The target is an AraC family transcriptional regulator from Pseudomonadota, possibly a single domain of it.

Target sequence: MLGGPLGPALRQVGLPESHAARIGRATAWIREHYAETLRVADLAALARMSPASFHRHFKAVTTMTPVQFQKQVRLHEARRLLLGAGDVAGVGYAIGYESPSQFSRDYRRLFGAPPGRDGAAIRARLTAEPTLP

Starting antibody Fv, with heavy (HC) and light (LC) chains each numbered sequentially: VH: DVQLQESGPSLVKPSQTLSLTCSVTGDSISSDFWSWIRKFPGNRLEYMGYVGIDGYLSYNPSLKSRISITRDTSKNQYYLDLNSVTTEDTATYYCANIPKGYWGQGTLVTVSA VL: DIVLTQSPATLSVTPGNSVSLSCRASQSVLNQLHWYQQKSHESPRLLIKFASTLESGIPSRFSGSGSGTDFTLSINSVETEDFGMYFCQQNLFSPWTFGGGTKLEIK

The two are predicted to dock like this:
Amino acid sequence: MLGGPLGPALRQVGLPESHAARIGRATAWIREHYAETLRVADLAALARMSPASFHRHFKAVTTMTPVQFQKQVRLHEARRLLLGAGDVAGVGYAIGYESPSQFSRDYRRLFGAPPGRDGAAIRARLTAEPTLP
Amino acid sequence: DVQLQESGPSLVKPSQTLSLTCSVTGDSISSDFWSWIRKFPGNRLEYMGYVGIDGYLSYNPSLKSRISITRDTSKNQYYLDLNSVTTEDTATYYCANIPKGYWGQGTLVTVSA
Amino acid sequence: DIVLTQSPATLSVTPGNSVSLSCRASQSVLNQLHWYQQKSHESPRLLIKFASTLESGIPSRFSGSGSGTDFTLSINSVETEDFGMYFCQQNLFSPWTFGGGTKLEIK
């Protein structure tokens, strides 16, 4: 009967998840859905936490707020799209920005250059170092 | 209320440069992406290029050797120069902010001797 | 270049009937596909942005669906003002491209 792997038996007993594992579920969701509007209450429910507990543990685990974490994910994906010949104007919208000016400001803040200039620099370096994700 | 208005010649001779101006009111051209599009006889639309934030340029590669888009933010205008035109460049030319749906009324430019 | 293939090229319809227009992209453009209407002697008018978002001021009989490579514009109960050209447009990859258009005409 229980001669198989211990995994199913442990799940059946219902061992509690750590707060880090619960936050991991939320960060995984954000990584898969980064372009969508962030709904903190839904993330807290996914982590099986109250909104207040979620904010505290999210910051403790990631060193960021959920909004800051989403922004990081969005902007790194933007950089990846620019490497893949994505159009600068279109990339901002594709990652969930409604304002081109806000996209440019956030991008420059994170990467030190506007997306057009950074995109050109990345493409020029494709033949030298394929180190970008 | 954003308005775009194309201006320039309606007739250009082959081998000359087609030069158009887009005047924008109601929004600043320095904070967004501003495009040129043309519509050929037979209803085919062709994206030509844009000038964007920080003066970033993006051109259709099919036009790259002939096209130049520039801007004057103090006049809130941007410009199209298309060099070495032929009769195949006869089209209605539009300035536009495509993502926001702002379009000028269009100007027909005929290229003929 | 991303090729956007629109079908049918011409669609004849009696006012009051519903229609669907197709746009297929040669590779995924995510949701970066937009729909325009252009009537004779007018500039293009944005109808649907980001595949499915109705532009402000556009009648609710227009709707969009799809993602990736396959997109549909639907018009419920076509009105006489709806006849004209319809174009899809992608802006994810450079250069931005338009479809060849679908002409919607009275039957």

All structures and binding effects here are computed, and only experiments could confirm them.

The first candidate, HC Y56G/LC S94D, is predicted to destabilize the complex severely. In the parent, HC Y56 lies against target V88 and G116, and LC S94 against target D87. The candidate finds no reliable binding position. Glycine removes an aromatic surface and aspartate brings negative charge toward D87, so either swap could be responsible.

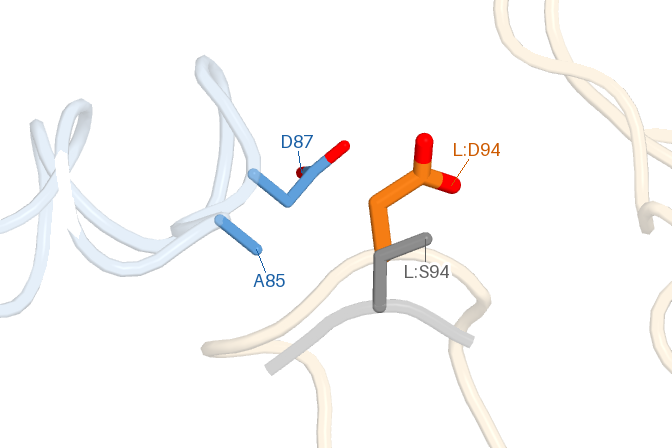
LC S94D near target A85 and D87, with the old side chain gray, the new one orange and target residues blue. Here and below, any dashes link polar atoms that lie close in one sampled model; the text counts only contacts that most of the models share.

With LC L92A, predicted affinity is lower. This CDR-L3 leucine makes a backbone-to-backbone hydrogen bond with target D87, and the alanine version cannot be placed with confidence. Alanine could make the same bond, so the contacts do not explain the loss.

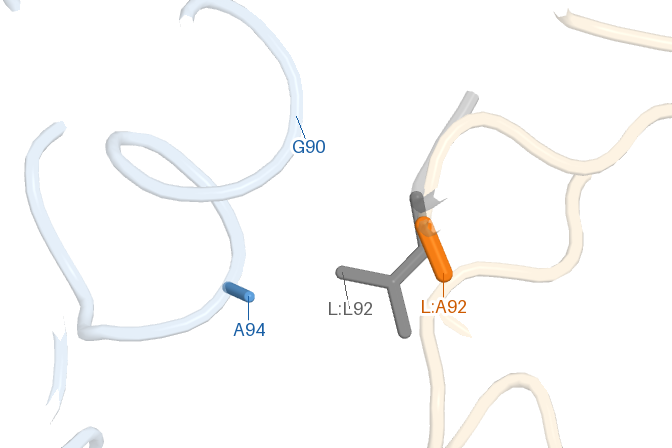
LC L92A with target G90 and A94.

HC S31P leaves predicted affinity about where it was. The CDR-H1 serine's backbone hydrogen bond to target S101 gives way to a proline that only grazes P100 and S101. That bond appears dispensable.

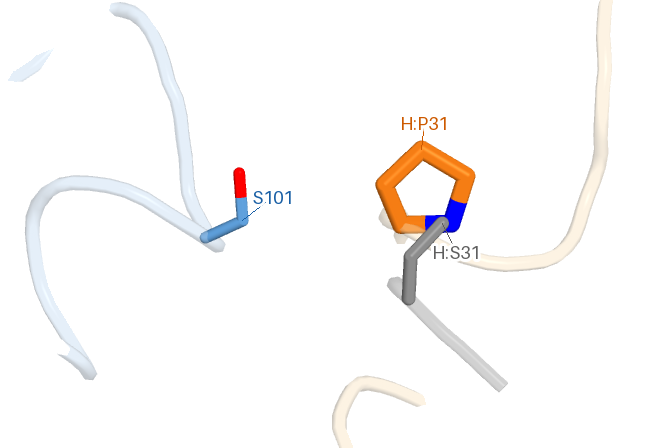
HC S31P beside target S101.

HC F33I/LC L30D is predicted to destabilize the complex. HC F33 spans target V88, A89 and P100, whereas isoleucine keeps only A89 and picks up Y93. LC D30 loses the leucine's faint contact with target A94. New contacts from HC D32 to target P100 and HC I53 to S101 do not compensate. The broad ring may cover this nonpolar patch better, though the aspartate could share the blame.

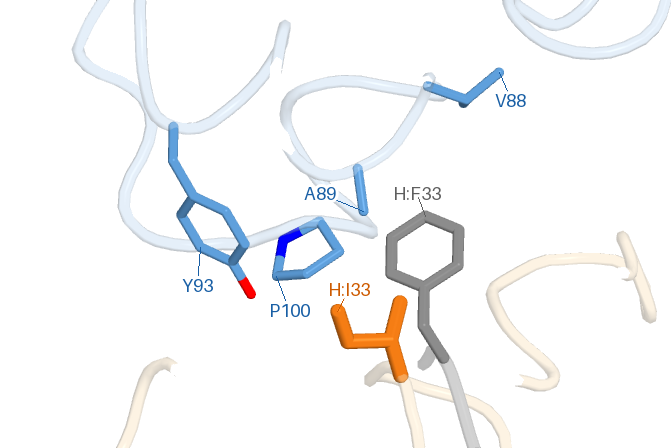
HC F33I among target V88, A89, Y93 and P100.

Predicted affinity is far lower for LC Q32E/S94T. The parent rests LC Q32 on target Y93 and A94, and LC S94 on D87, but the candidate has no convincing pose. A charge against that largely nonpolar helix surface could be costly, although this pair alone cannot separate the swaps.

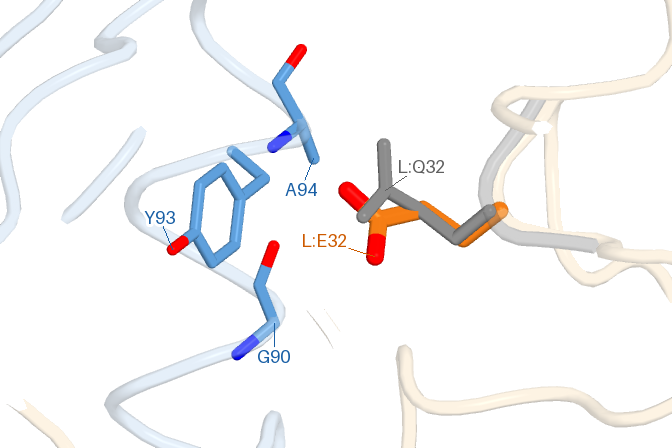
LC Q32E with target G90, Y93 and A94.

HC I53V/LC L30R is predicted to stabilize the complex and becomes the parent. Where LC L30 hardly reached target A94, arginine forms a salt bridge with E77, hydrogen-bonds to Y34 and lies against L81. In CDR-H2, valine keeps the isoleucine's contact with target P100 and adds S104. LC Q32 also gains a hydrogen bond to the target G90 backbone. Arginine's reach and charge offer an attractive explanation, but the valine may contribute too.

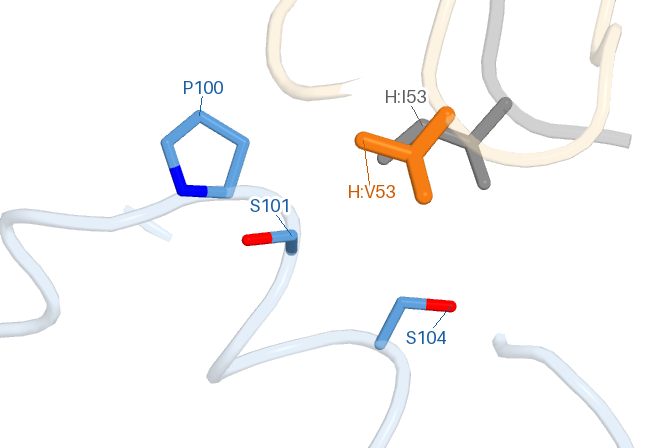
HC I53V near target P100, S101 and S104.

On its own, LC S94T makes little difference to predicted affinity, and the parent stays. Serine sits against target D87, while threonine just brushes A85 and D87. This tolerance points to Q32E as the trouble in the earlier pair, albeit on a different parent.

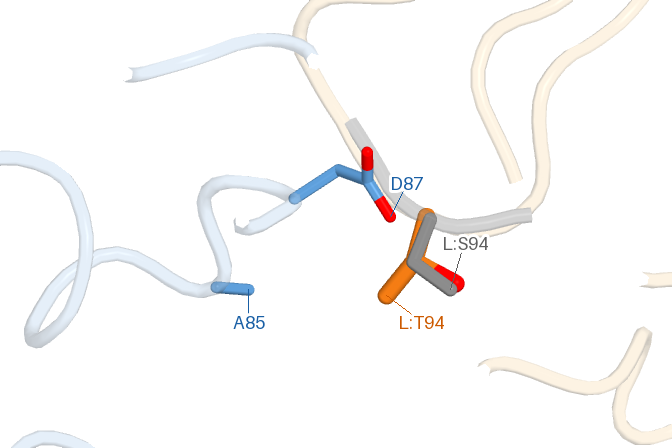
LC S94T beside target A85 and D87.

HC Y50D/LC Q32F is predicted to destabilize the complex heavily. HC Y50 normally lies on target D87 and A89, hydrogen-bonding to D87 and the A89 backbone, while LC Q32 bonds to the G90 backbone and touches A94. No dependable pose remains. Aspartate probably cannot replace the tyrosine's reach and may repel D87, and phenylalanine may crowd the helix.

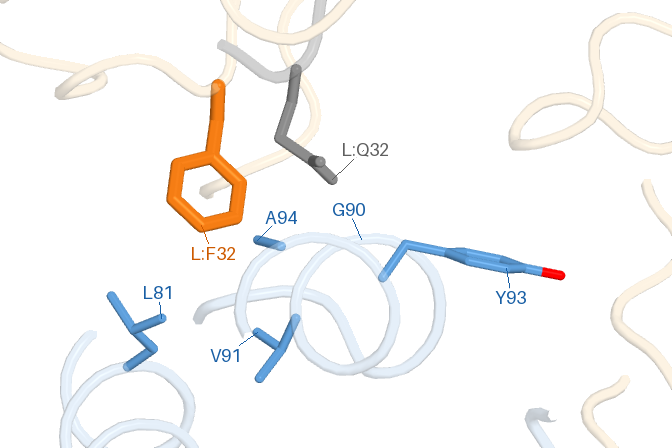
LC Q32F with target L81, G90, V91, Y93 and A94.

For HC Y56L, predicted affinity is essentially unchanged, and the swap is not kept. Leucine retains the contact with target V88 but not G116. HC Y50 loses its bond to the target A89 backbone, while HC D54 gains one to S104. A medium-sized hydrophobic side chain seems sufficient here.

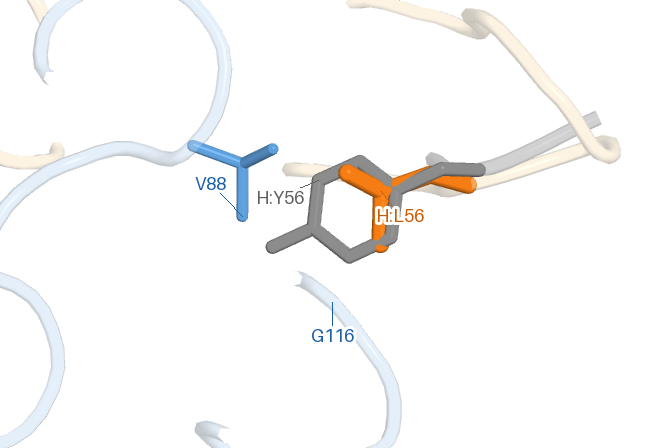
HC Y56L near target V88 and G116.

LC R30N/F93Q gives lower predicted affinity. Asparagine gives up the arginine's hold on target Y34, E77 and L81, and glutamine loses the phenylalanine's light contact with the G84 to D87 stretch. The binder shifts, gaining a hydrogen bond from HC S58 to target D87 but losing that from LC Q32 to G90. Since both swapped residues disengage, neither can be singled out.

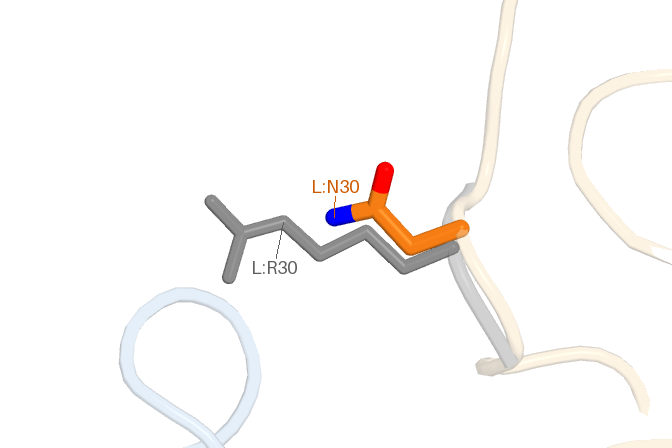
LC R30N, with the old binder overlaid on the new pose and no target residue close enough to draw.

LC Q32I/N91L is predicted to stabilize the complex, and this becomes the parent. LC Q32 had bonded to the target G90 backbone and touched A94, while LC N91 only skimmed D87, G90 and Y93. Both replacements now press against target Y93. The pose moves, breaking the salt bridge from LC R30 to target E77 and taking HC P99 off Y93, while HC Y56 and S58 gain hydrogen bonds to the V88 backbone and D87, respectively. Covering the tyrosine with hydrophobic side chains instead of amides plausibly outweighs the losses.

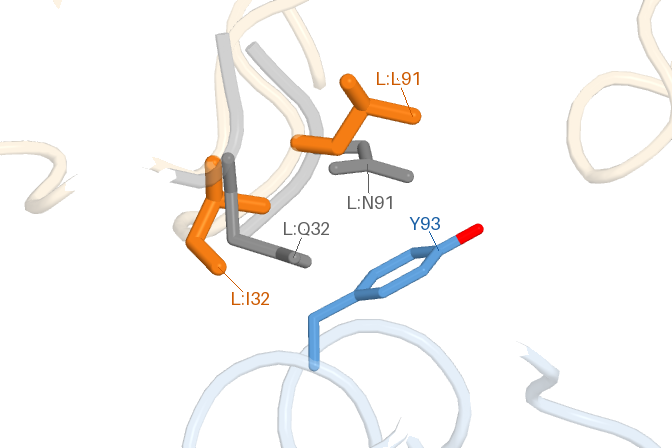
LC Q32I/N91L at target Y93, with the old binder overlaid on the new pose.

With LC I32W, predicted affinity is much lower. Tryptophan trades the isoleucine's contact with target Y93 for L81, G90, V91 and A94. The binder shifts, bringing HC D32 to target Y93 and P100 but pulling HC F33 off S101, HC V53 off S104 and HC D54 off P114. The large ring touches more of the target, yet probably disturbs the overall fit.

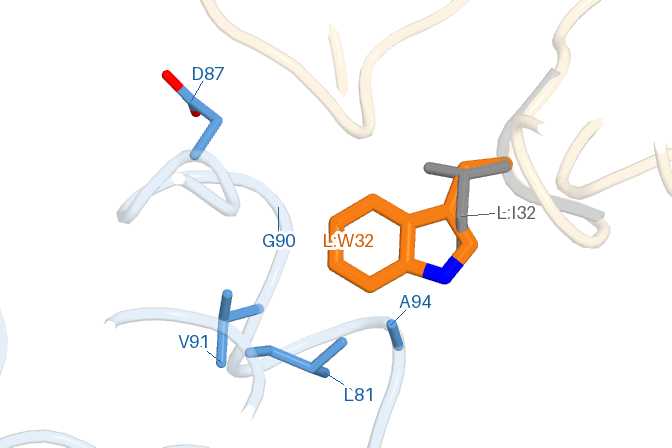
LC I32W among target L81, D87, G90, V91 and A94, with the old binder overlaid on the new pose.

HC G101D/LC R30L has no appreciable effect on predicted affinity, so the parent stands. HC position 101 makes no lasting target contact with either residue. LC R30, which in this parent touches target A94 and bonds to its backbone, becomes a leucine with no steady partner. Away from E77, the arginine appears to contribute little.

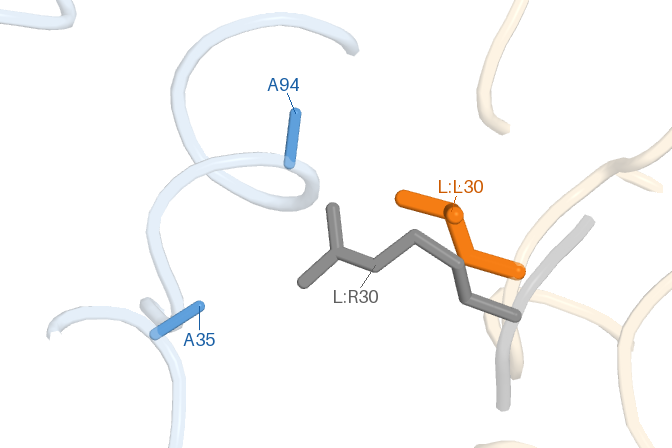
LC R30L with target A35 and A94.

Predicted affinity is higher with LC L91F, which is carried forward. Leucine leaned on target Y93, whereas phenylalanine lies over G90 and forms a backbone-to-backbone hydrogen bond with it. As the pose shifts, HC P99 returns to target Y93, HC V53 moves from S101 and S104 to P100, and LC R30 regains its bond to Y34. Glycine has no side chain, which likely lets a flat ring settle close to the helix.

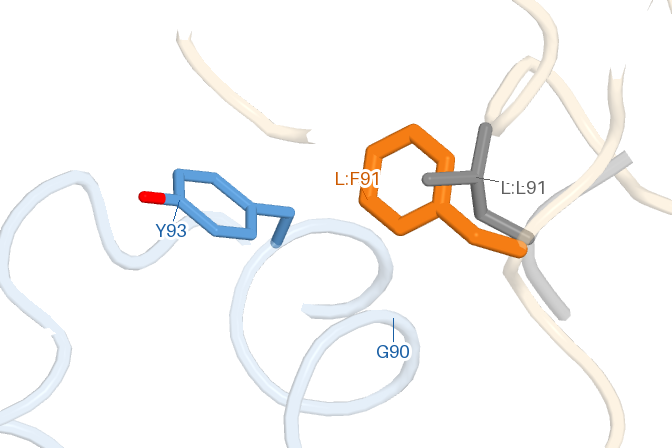
LC L91F near target G90 and Y93, with the old binder overlaid on the new pose.

On this parent, LC S94T is predicted to neither stabilize nor destabilize the complex, and it is not adopted. Serine and threonine make the same backbone-to-backbone hydrogen bond with target A85, so the extra methyl seems immaterial.

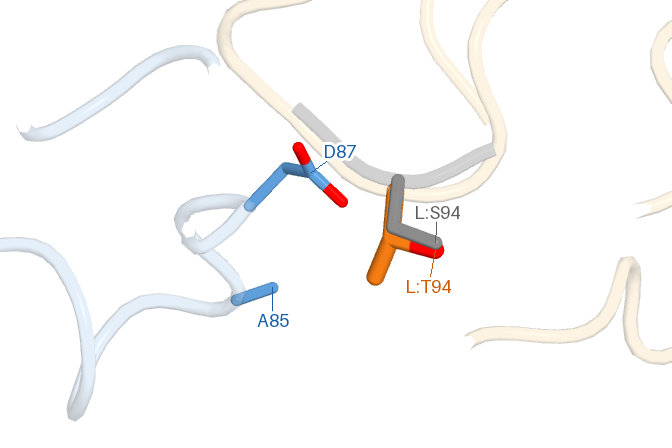
LC S94T with target A85 and D87.

The best design overall carries HC I53V and LC L30R/Q32I/N91F. Its interface is confidently modelled, and its predicted affinity is far higher than that of the starting antibody.

Final sequence: VH: DVQLQESGPSLVKPSQTLSLTCSVTGDSISSDFWSWIRKFPGNRLEYMGYVGVDGYLSYNPSLKSRISITRDTSKNQYYLDLNSVTTEDTATYYCANIPKGYWGQGTLVTVSA VL: DIVLTQSPATLSVTPGNSVSLSCRASQSVRNILHWYQQKSHESPRLLIKFASTLESGIPSRFSGSGSGTDFTLSINSVETEDFGMYFCQQFLFSPWTFGGGTKLEIK

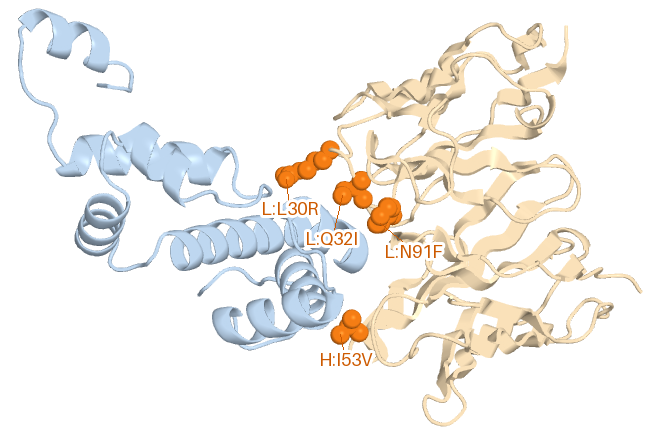
The whole final complex, with the target pale blue, the binder pale orange and side chains that differ from the start as orange spheres.

The predictions favor a binder that covers the target's V88 to A94 surface with well-fitted hydrophobic side chains. That means phenylalanine at LC 91 over G90, and isoleucine at LC 32 joining LC F50 and HC P99 around Y93. HC F33 spans target V88, A89 and P100, HC V53 also meets P100, and tyrosine or leucine at HC 56 covers V88.

Polar contacts center on target D87, which takes hydrogen bonds from HC Y50, LC W96 and the backbone of LC L92, a leucine worth keeping. At the edges, LC R30 pairs with target E77 and HC D54 with R108, though neither salt bridge is tested in isolation. HC 31 tolerates proline and LC 94 threonine.

The clearest swaps to avoid are tryptophan at LC 32 and alanine at LC 92. On the weaker evidence of paired swaps, the predictions also disfavor acidic residues facing target D87 or Y93, phenylalanine at LC 32, isoleucine at HC 33 and glycine at HC 56.